Client: The target is the phage gp6-like head-tail connector protein from Planctomycetia: MGLEVVTPAAVEPISVEEAKAHARILTDADDALVGVLCKAARRHVEARCNRSLAVQTYELSLHDMPAHGWPWELPRPPLVSVESIVVRGPDGSLGAVDPSAYRVVLGTPGLVAPVGAWPSAARGPAAVTVRYVAGWTPEELPEDARVALLMLVAHWYDRREPVAAGSLSEVPLAVDAPLGGIDWRTRG

The starting nanobody, numbered sequentially along its chain, is: QVQLVESGGGSVQAGGSLRLSCAASGYTSSILLMGWFRQAPGKEREGVAALYVRVDFTYYADSVKGRFTVSLDNAKNTVYLQMNSLKPEDTALYYCAARGPGWFGSFSPGSIDYWGQGTQVTVSA

Co-folded model of the target and the binder:
């Protein structure tokens, strides 16, 4: 059970210019830092909310095929498309599941379900590999997410002294309210 | 923050029918799946039927296929279980169940976020 970004975001959901305007940053001298903070804010919210805030290609690796015909949810909605499902068969050979053998529900949640039954998989690392595209475009990004990103960048910019990565993960309580509208975390 | 309230349990003779209801309240926008489990005396709790709220997908245990139908009234946030052709082995405490988002590869008690109190179904020979 592993999730990897195969094709990272080509465009950040908020720009350096947008972040500077919100934080009232008047200098261009810190543009490289602001860019790093924009990326860090996006990645922080993505992990916290189990969401993809930019169009990205993911690869999900599973140790086993999901049991008995149940649809399974792909992480980091909204789901845009499923590129492939590859299964390691009992003989160790890799086979792509024909797209006609499963249904895909796009959006939030993003689901995959078999038309009949899933093929048998040899248990183990990467027994099943799903490659898929998920995330909002910049124009689709919910305003709650945009506000949260801008607040995080401004907060961290104000604390831009050299500090450990853990200090950059500190998040003000004010960010919790806008994030509630996009939060897709599992309960437990 | 989600509350599930079951109703419709009772006693019936074999071959009869019952309809269970489960109304959800609270933060129901987070519910992805609703369904039913049952637990007979001396047995483990088992999945009976479920549906996904946002998609046209339903699940039935093999023992109930063709006899039970699960359905949803979105306006009332209420899931129903129509139980026809009831058998004595269907006697159990029936629990409404719901789960929220997040990847999970199986339908088991461990995958459920919210439980109802249970409603007894008794089928006499």
């Amino acid at each position: 059970m592993g999730l990897e970004v195969v094709t990272p975001a080509a465009v950040e959901p908020i720009s350096v210019e947008e972040a500077k305007a919100h934080a009232r940053i008047l200098t261009d001298a810190d543009d490289a830092l602001v860019g790093v903070l924009c990326k860090a804010a996006r990645r922080h919210v993505e992990a916290r909310c189990n969401r993809s805030l930019a169009v990205q290609t993911y690869e999900l690796s599973l140790h086993d095929m999901p049991a008995h015909g149940w649809p399974w949810e792909l992480p980091r909605p909204p789901l845009v498309s499923v590129e492939s499902i590859v299964v390691r068969g009992p003989d160790g050979s890799l086979g792509a599941v024909d797209p006609s053998a499963y249904r895909v529900v796009l959006g939030t949640p993003g689901l995959v379900a078999p038309v009949g039954a899933w093929p048998s998989a040899a248990r183990g690392p990467a027994a099943v590999t799903v490659r898929y595209v998920a995330g909002w475009t910049p124009e689709e990004l919910p305003e709650d997410a945009r506000v949260a990103l801008l607040m995080l960048v401004a907060h961290w910019y104000d604390r831009r002294e050299p500090v450990a990565a853990g200090s950059l993960s500190e998040v003000p309580l004010a960010v919790d309210a806008p994030l509630g509208g996009i939060d897709w975390r599992t309960r437990g | 923050q989600v509350q599930l309230v079951e109703s419709g349990g009772g006693s019936v003779q074999a071959g009869g029918s019952l309809r269970l209801s489960c109304a959800a309240s609270g933060y129901t926008s987070s519910i992805l799946l609703m369904g039913w489990f049952r637990q007979a005396p001396g047995k483990e709790r088992e999945g009976v039927a479920a549906l996904y709220v946002r998609v046209d997908f339903t699940y039935y245990a093999d023992s109930v296929k063709g006899r039970f139908t699960v359905s949803l009234d979105n306006a009332k946030n209420t899931v129903y279980l129509q139980m026809n052709s009831l058998k004595p082995e269907d006697t159990a405490l029936y629990y409404c169940a719901a789960r929220g988002p997040g990847w999970f590869g199986s339908f088991s008690p461990g995958s459920i976020d919210y439980w109802g109190q249970g409603t007894q179904v008794t089928v006499s020979a």

Consultant: All structures and binding effects here are computed predictions, not measurements.

Client: The first design is Y52N, in CDR2, where the tyrosine rests against target L111. How well is it predicted to bind?

Consultant: Probably far less well than before. The model no longer places the binder with confidence. Asparagine is likely too short and polar to replace a ring lying against leucine.

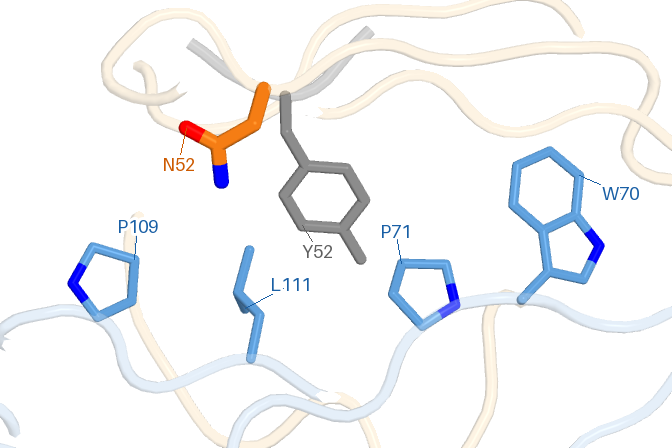
Binder edit Y52N near target W70, P71, P109 and L111, with the old side chain gray, the new one orange and target residues blue. Each close-up shows one of several predicted models, with close polar atoms joined by dashes; the description keeps to bonds found in a majority of the models.

Client: Y114, in CDR3, only grazes target R187. For Y114L, which way does predicted binding move?

Consultant: Essentially neither way. Leucine makes no lasting contact with the target, suggesting that the tyrosine's glancing touch contributes little. The starting design remains the parent.

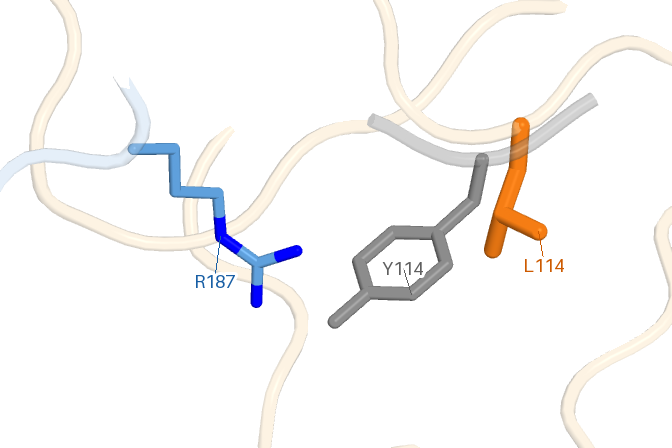
Binder edit Y114L beside target R187.

Client: Next is P101S/G102S, in CDR3. P101 lies against target W184, while G102 brushes target N50, E73, W184 and T186. Predicted gain, loss or wash?

Consultant: A loss, with no reliable pose. Proline stiffens the loop and offers tryptophan a nonpolar surface, so removing it may be costly, but the two edits can't be judged separately.

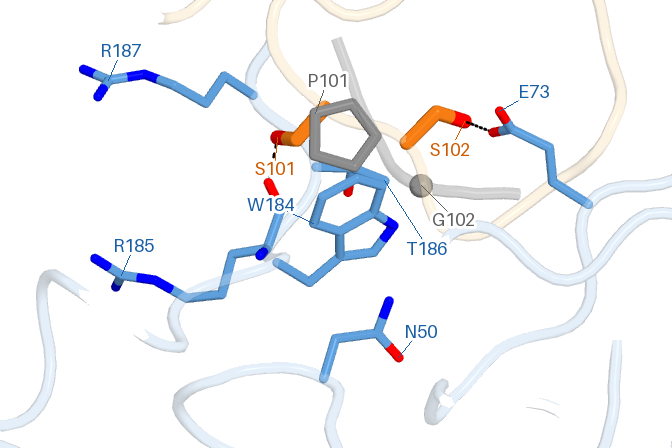
Binder edits P101S/G102S with target N50, E73 and W184 through R187.

Client: L33, in CDR1, has no stable target contact, and F57, in CDR2, sits against target P71. After L33A/F57N, what binding should I expect?

Consultant: Probably weaker than the parent's, and the docking becomes uncertain. Asparagine gives up a favorable pairing of aromatic ring and proline, while alanine might leave the binder's own loops less supported. Either could be responsible.

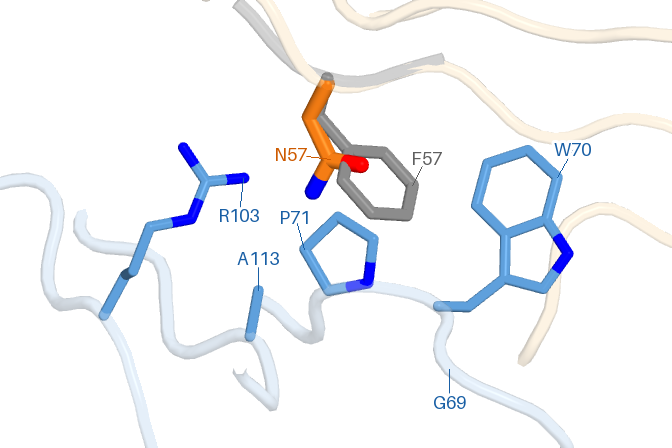
Binder edit F57N, overlaid on the parent's pose, with target G69, W70, P71, R103 and A113.

Client: L33W/G102S again changes the leucine that makes no lasting contact and the glycine that skims target N50, E73, W184 and T186. Which direction does the prediction take?

Consultant: Sharply downward, with no dependable placement on the target. A bulky tryptophan might crowd the binder's loops, though the contacts don't establish a cause. G102S is now part of two losses, neither of which isolates it.

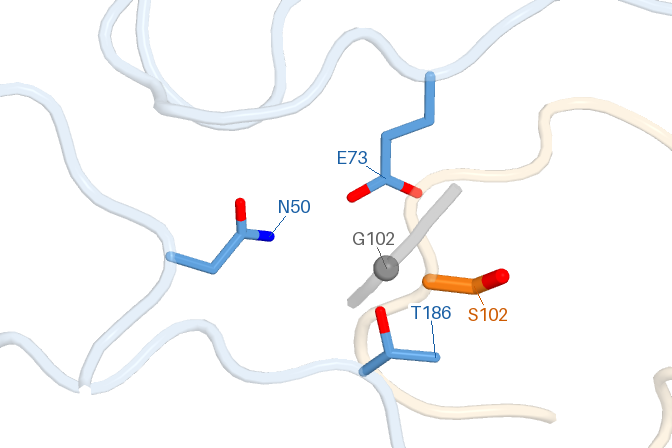
Binder edit G102S near target N50, E73 and T186.

Client: A quick check on G102Y alone, at that same lightly touching glycine: does the model give a gain, loss or wash?

Consultant: A wash, so the parent stays. The backbone of Y102 hydrogen-bonds to target E73, as does binder Y52, without a clear benefit. The position apparently has room for a side chain.

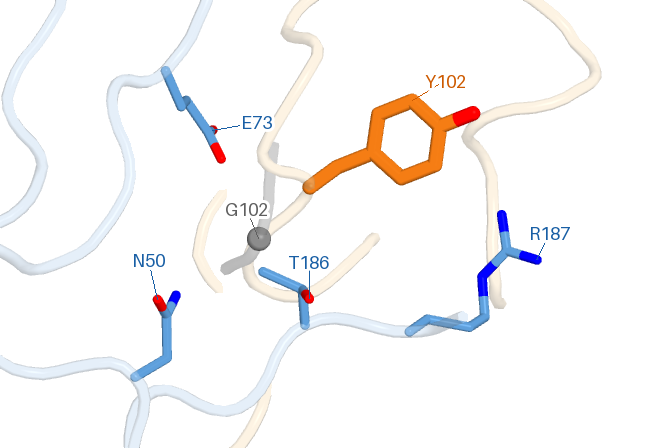
Binder edit G102Y with target N50, E73, T186 and R187.

Client: Binder F57 touches target P71, and binder W103, in CDR3, leans on target M1 and E73. How well should F57M/W103R bind?

Consultant: Probably less well, and no convincing pose emerges. Arginine could in principle pair with E73, but two broad aromatic surfaces give way to flexible chains. Lost packing is a plausible cause at either position.

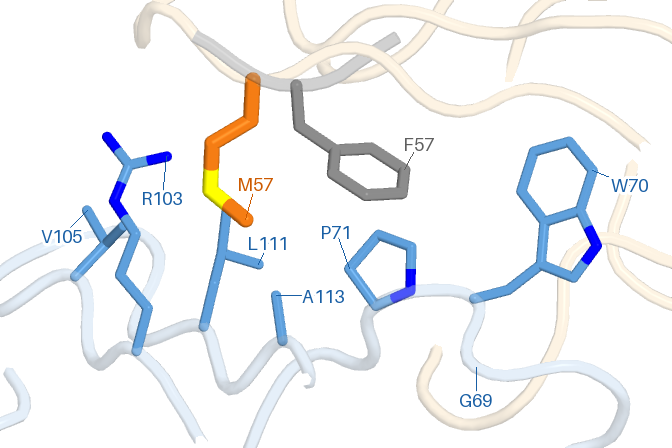
Binder edit F57M with target G69, W70, P71, R103, V105, L111 and A113.

Client: In CDR3, G100 has no consistent target contact and F104 just reaches target W72. Where does G100V/F104R send predicted binding?

Consultant: Upward, making this the new parent. V100 lightly touches target R187, and R104 packs against that same arginine despite their like charges. Binder Y52 also gains a hydrogen bond to target E73. Valine may steady the loop by restricting its backbone, but neither edit can claim the credit alone.

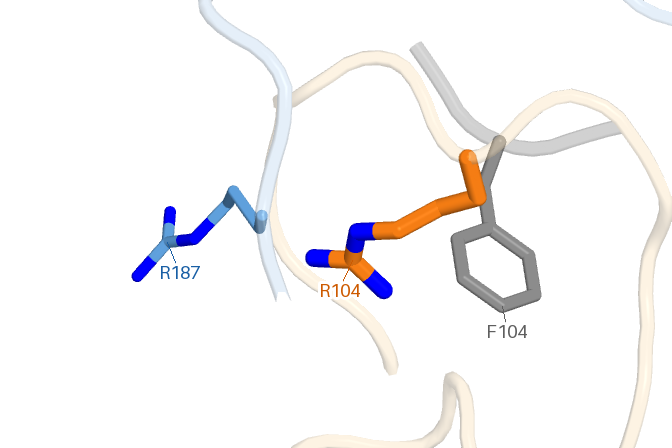
Binder edit F104R beside target R187, with the earlier binder overlaid on the new pose.

Client: Binder G105, also in CDR3, sits at the fringe of target W72 and E73. Is G105N a computed gain, loss or wash?

Consultant: A loss, and the pose shifts. N105 packs against target P66 and forms a backbone hydrogen bond with target A67, while binder L33, V55 and W103 find new packing. However, binder F57 leaves target V105, and hydrogen bonds break between binder P101 and target R187 and between binder W103 and target E73. Glycine's small size or flexibility probably permits a fit that the new contacts can't match.

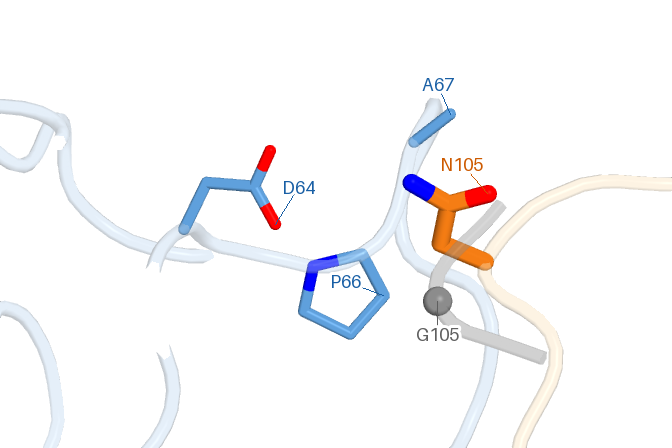
Binder edit G105N with target D64, P66 and A67, the earlier binder overlaid on the new pose.

Client: In this parent, Y52 hydrogen-bonds to target E73 and packs against target E73, P109 and L111. F57 meets target P71, R103, V105, L111 and A113. How well does Y52L/F57Y bind in the model?

Consultant: Probably less well, with no trustworthy pose. Leucine stays hydrophobic but lacks the ring and hydroxyl, while Y57 brings a polar group to a mostly nonpolar patch. Either change could hurt.

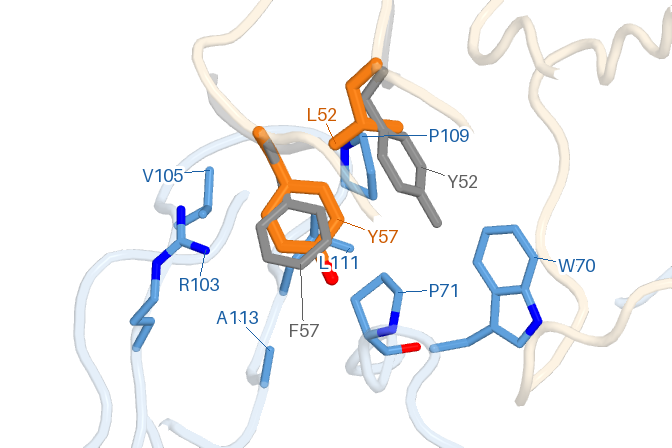
Binder edits Y52L/F57Y, overlaid on the parent's pose, with target W70, P71, R103, V105, P109, L111 and A113.

Client: Y52T/T58M changes that tyrosine, with its contacts to target E73, P109 and L111, and a CDR2 threonine with no regular target contact. What is the predicted direction?

Consultant: Steeply downward, and the binder's placement is uncertain. Threonine keeps a hydroxyl but probably lacks the reach to span E73 and L111. The share due to M58 is unknown.

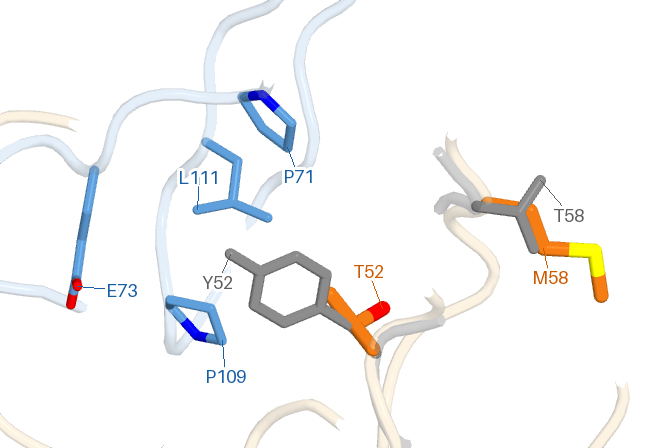
Binder edits Y52T/T58M near target P71, E73, P109 and L111.

Client: Y52P/S106G removes the same tyrosine from target E73, P109 and L111, and changes a CDR3 serine that stays clear of the target. Expected gain, loss or wash?

Consultant: A large loss, again without a settled pose. Proline may distort CDR2 and glycine may loosen CDR3. More simply, every replacement of Y52 so far removes its aromatic ring, and each of those designs falls behind.

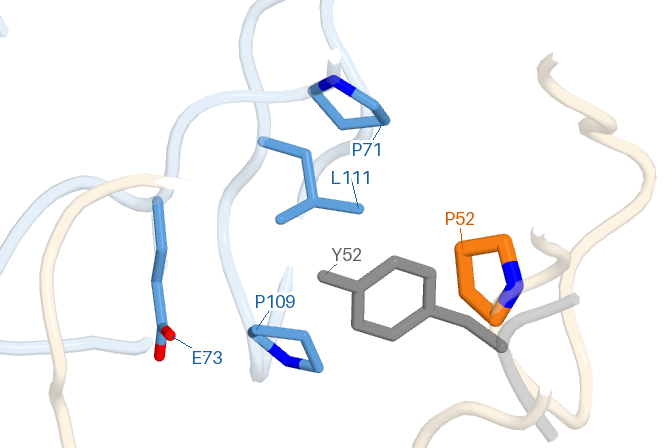
Binder edit Y52P near target P71, E73, P109 and L111.

Client: L32, in CDR1, packs against target P109 and W184. G102 now grazes target E73, W184, R185 and R187. After L32H/G102S, how does the predicted binding compare?

Consultant: Probably far better than before, and this becomes the parent. H32 keeps both packing partners and also packs against and hydrogen-bonds to target E73. S102 settles against target T186. Binder R54 gains target W184, and binder Y59 reaches target A113 and the backbone of target G69. Meanwhile, binder Y52 loses its E73 hydrogen bond and P109 contact, and binder F57 leaves target P71.

Histidine seems well suited here, offering a flat ring for the nonpolar neighbors and a donor for the glutamate. The edits aren't separated, but G102S can evidently belong to a successful combination despite those earlier losses.

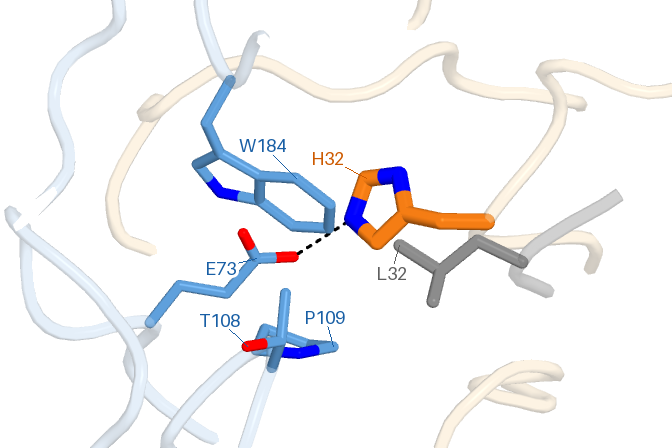
Binder edit L32H with target E73, T108, P109 and W184.

Client: Binder R104 now makes only faint contact with target T186. For R104F, which restores the starting residue, which way does the prediction go?

Consultant: Upward, so it is carried forward. F104 nestles against target M1, L60, L62, P66, W72 and E73, a largely hydrophobic patch that likely suits a ring better than a charge. The backbone of S102 gains a hydrogen bond to target N50, although S102 leaves target T186 and binder W103 gives up target E73. The starting phenylalanine hardly engaged the target, so its value seems to depend on the surrounding edits.

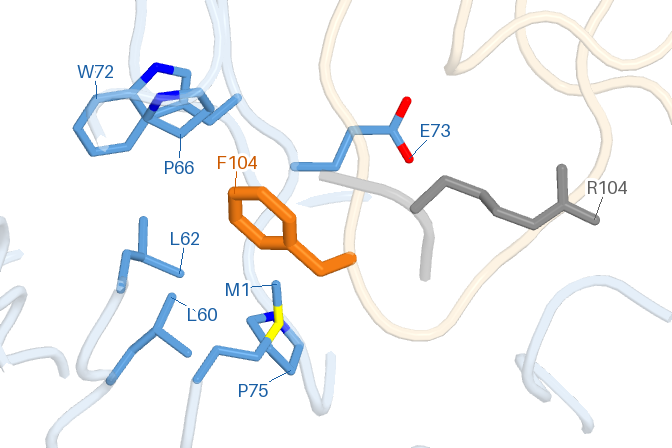
Binder edit R104F with target M1, L60, L62, P66, W72, E73 and P75.

Client: R99, in CDR3, forms a salt bridge with target E73. Is R99K a predicted gain, loss or wash?

Consultant: A loss. Lysine keeps the salt bridge, and binder A61, in the framework, loses contact with target W70. That doesn't clearly explain the drop, though arginine's broader charged group may hold the glutamate in a better geometry.

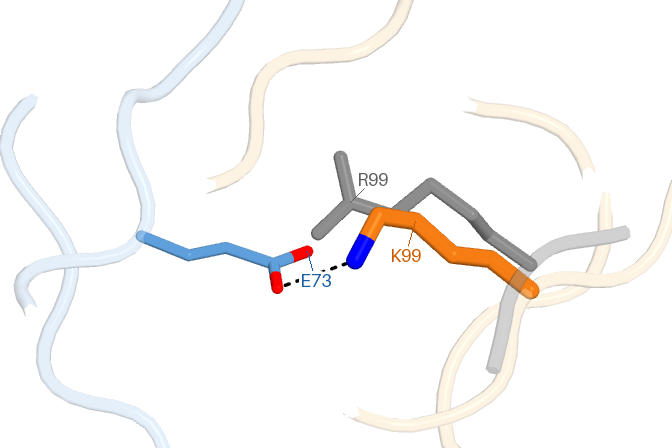
Binder edit R99K beside target E73.

Client: Which design is best overall?

Consultant: The one from the R104F step, which differs from the start by L32H/G100V/G102S. It has a confidently modelled interface and is predicted to bind far better than the starting design. Its sequence is: QVQLVESGGGSVQAGGSLRLSCAASGYTSSIHLMGWFRQAPGKEREGVAALYVRVDFTYYADSVKGRFTVSLDNAKNTVYLQMNSLKPEDTALYYCAARVPSWFGSFSPGSIDYWGQGTQVTVSA

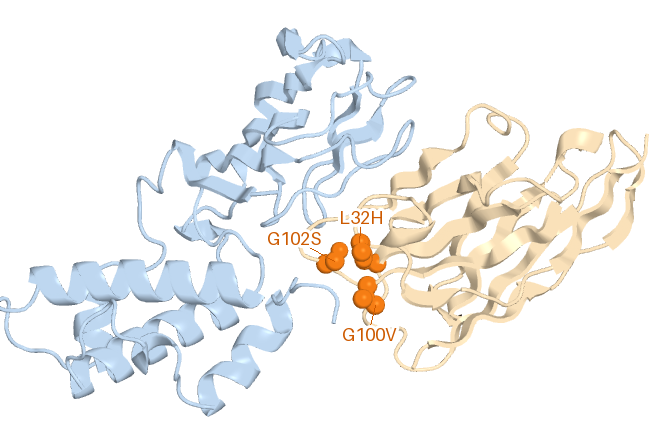
The final complex, with the target pale blue, the binder pale orange and side chains differing from the start as orange spheres.

Client: What does this target want from a binder?

Consultant: The predictions favor broad aromatic packing around a polar anchor, target E73. That glutamate takes a salt bridge from binder R99, a hydrogen bond from binder H32 and a backbone hydrogen bond from binder G105.

In CDR2, they favor tyrosine at 52 against target P71, E73 and L111, with V55, F57 and Y59 covering target W70, P71, V105, P109, A113 and P114. In CDR3, W103 and F104 cover the hydrophobic patch around target M1, L3, L60, L62 and W72, and F107 meets target W70. Binder H32, R54 and P101 gather around target W184, while binder D113 pairs with target R187. V100 and S102 are worth keeping, though their separate contributions are unknown, and binder positions 102 and 114 show some tolerance.

The single edits argue against asparagine at binder 52 or 105, lysine at 99 and, in the final setting, arginine at 104. Replacing binder L33, F57, P101 or W103 also looks risky, though that evidence comes only from paired edits.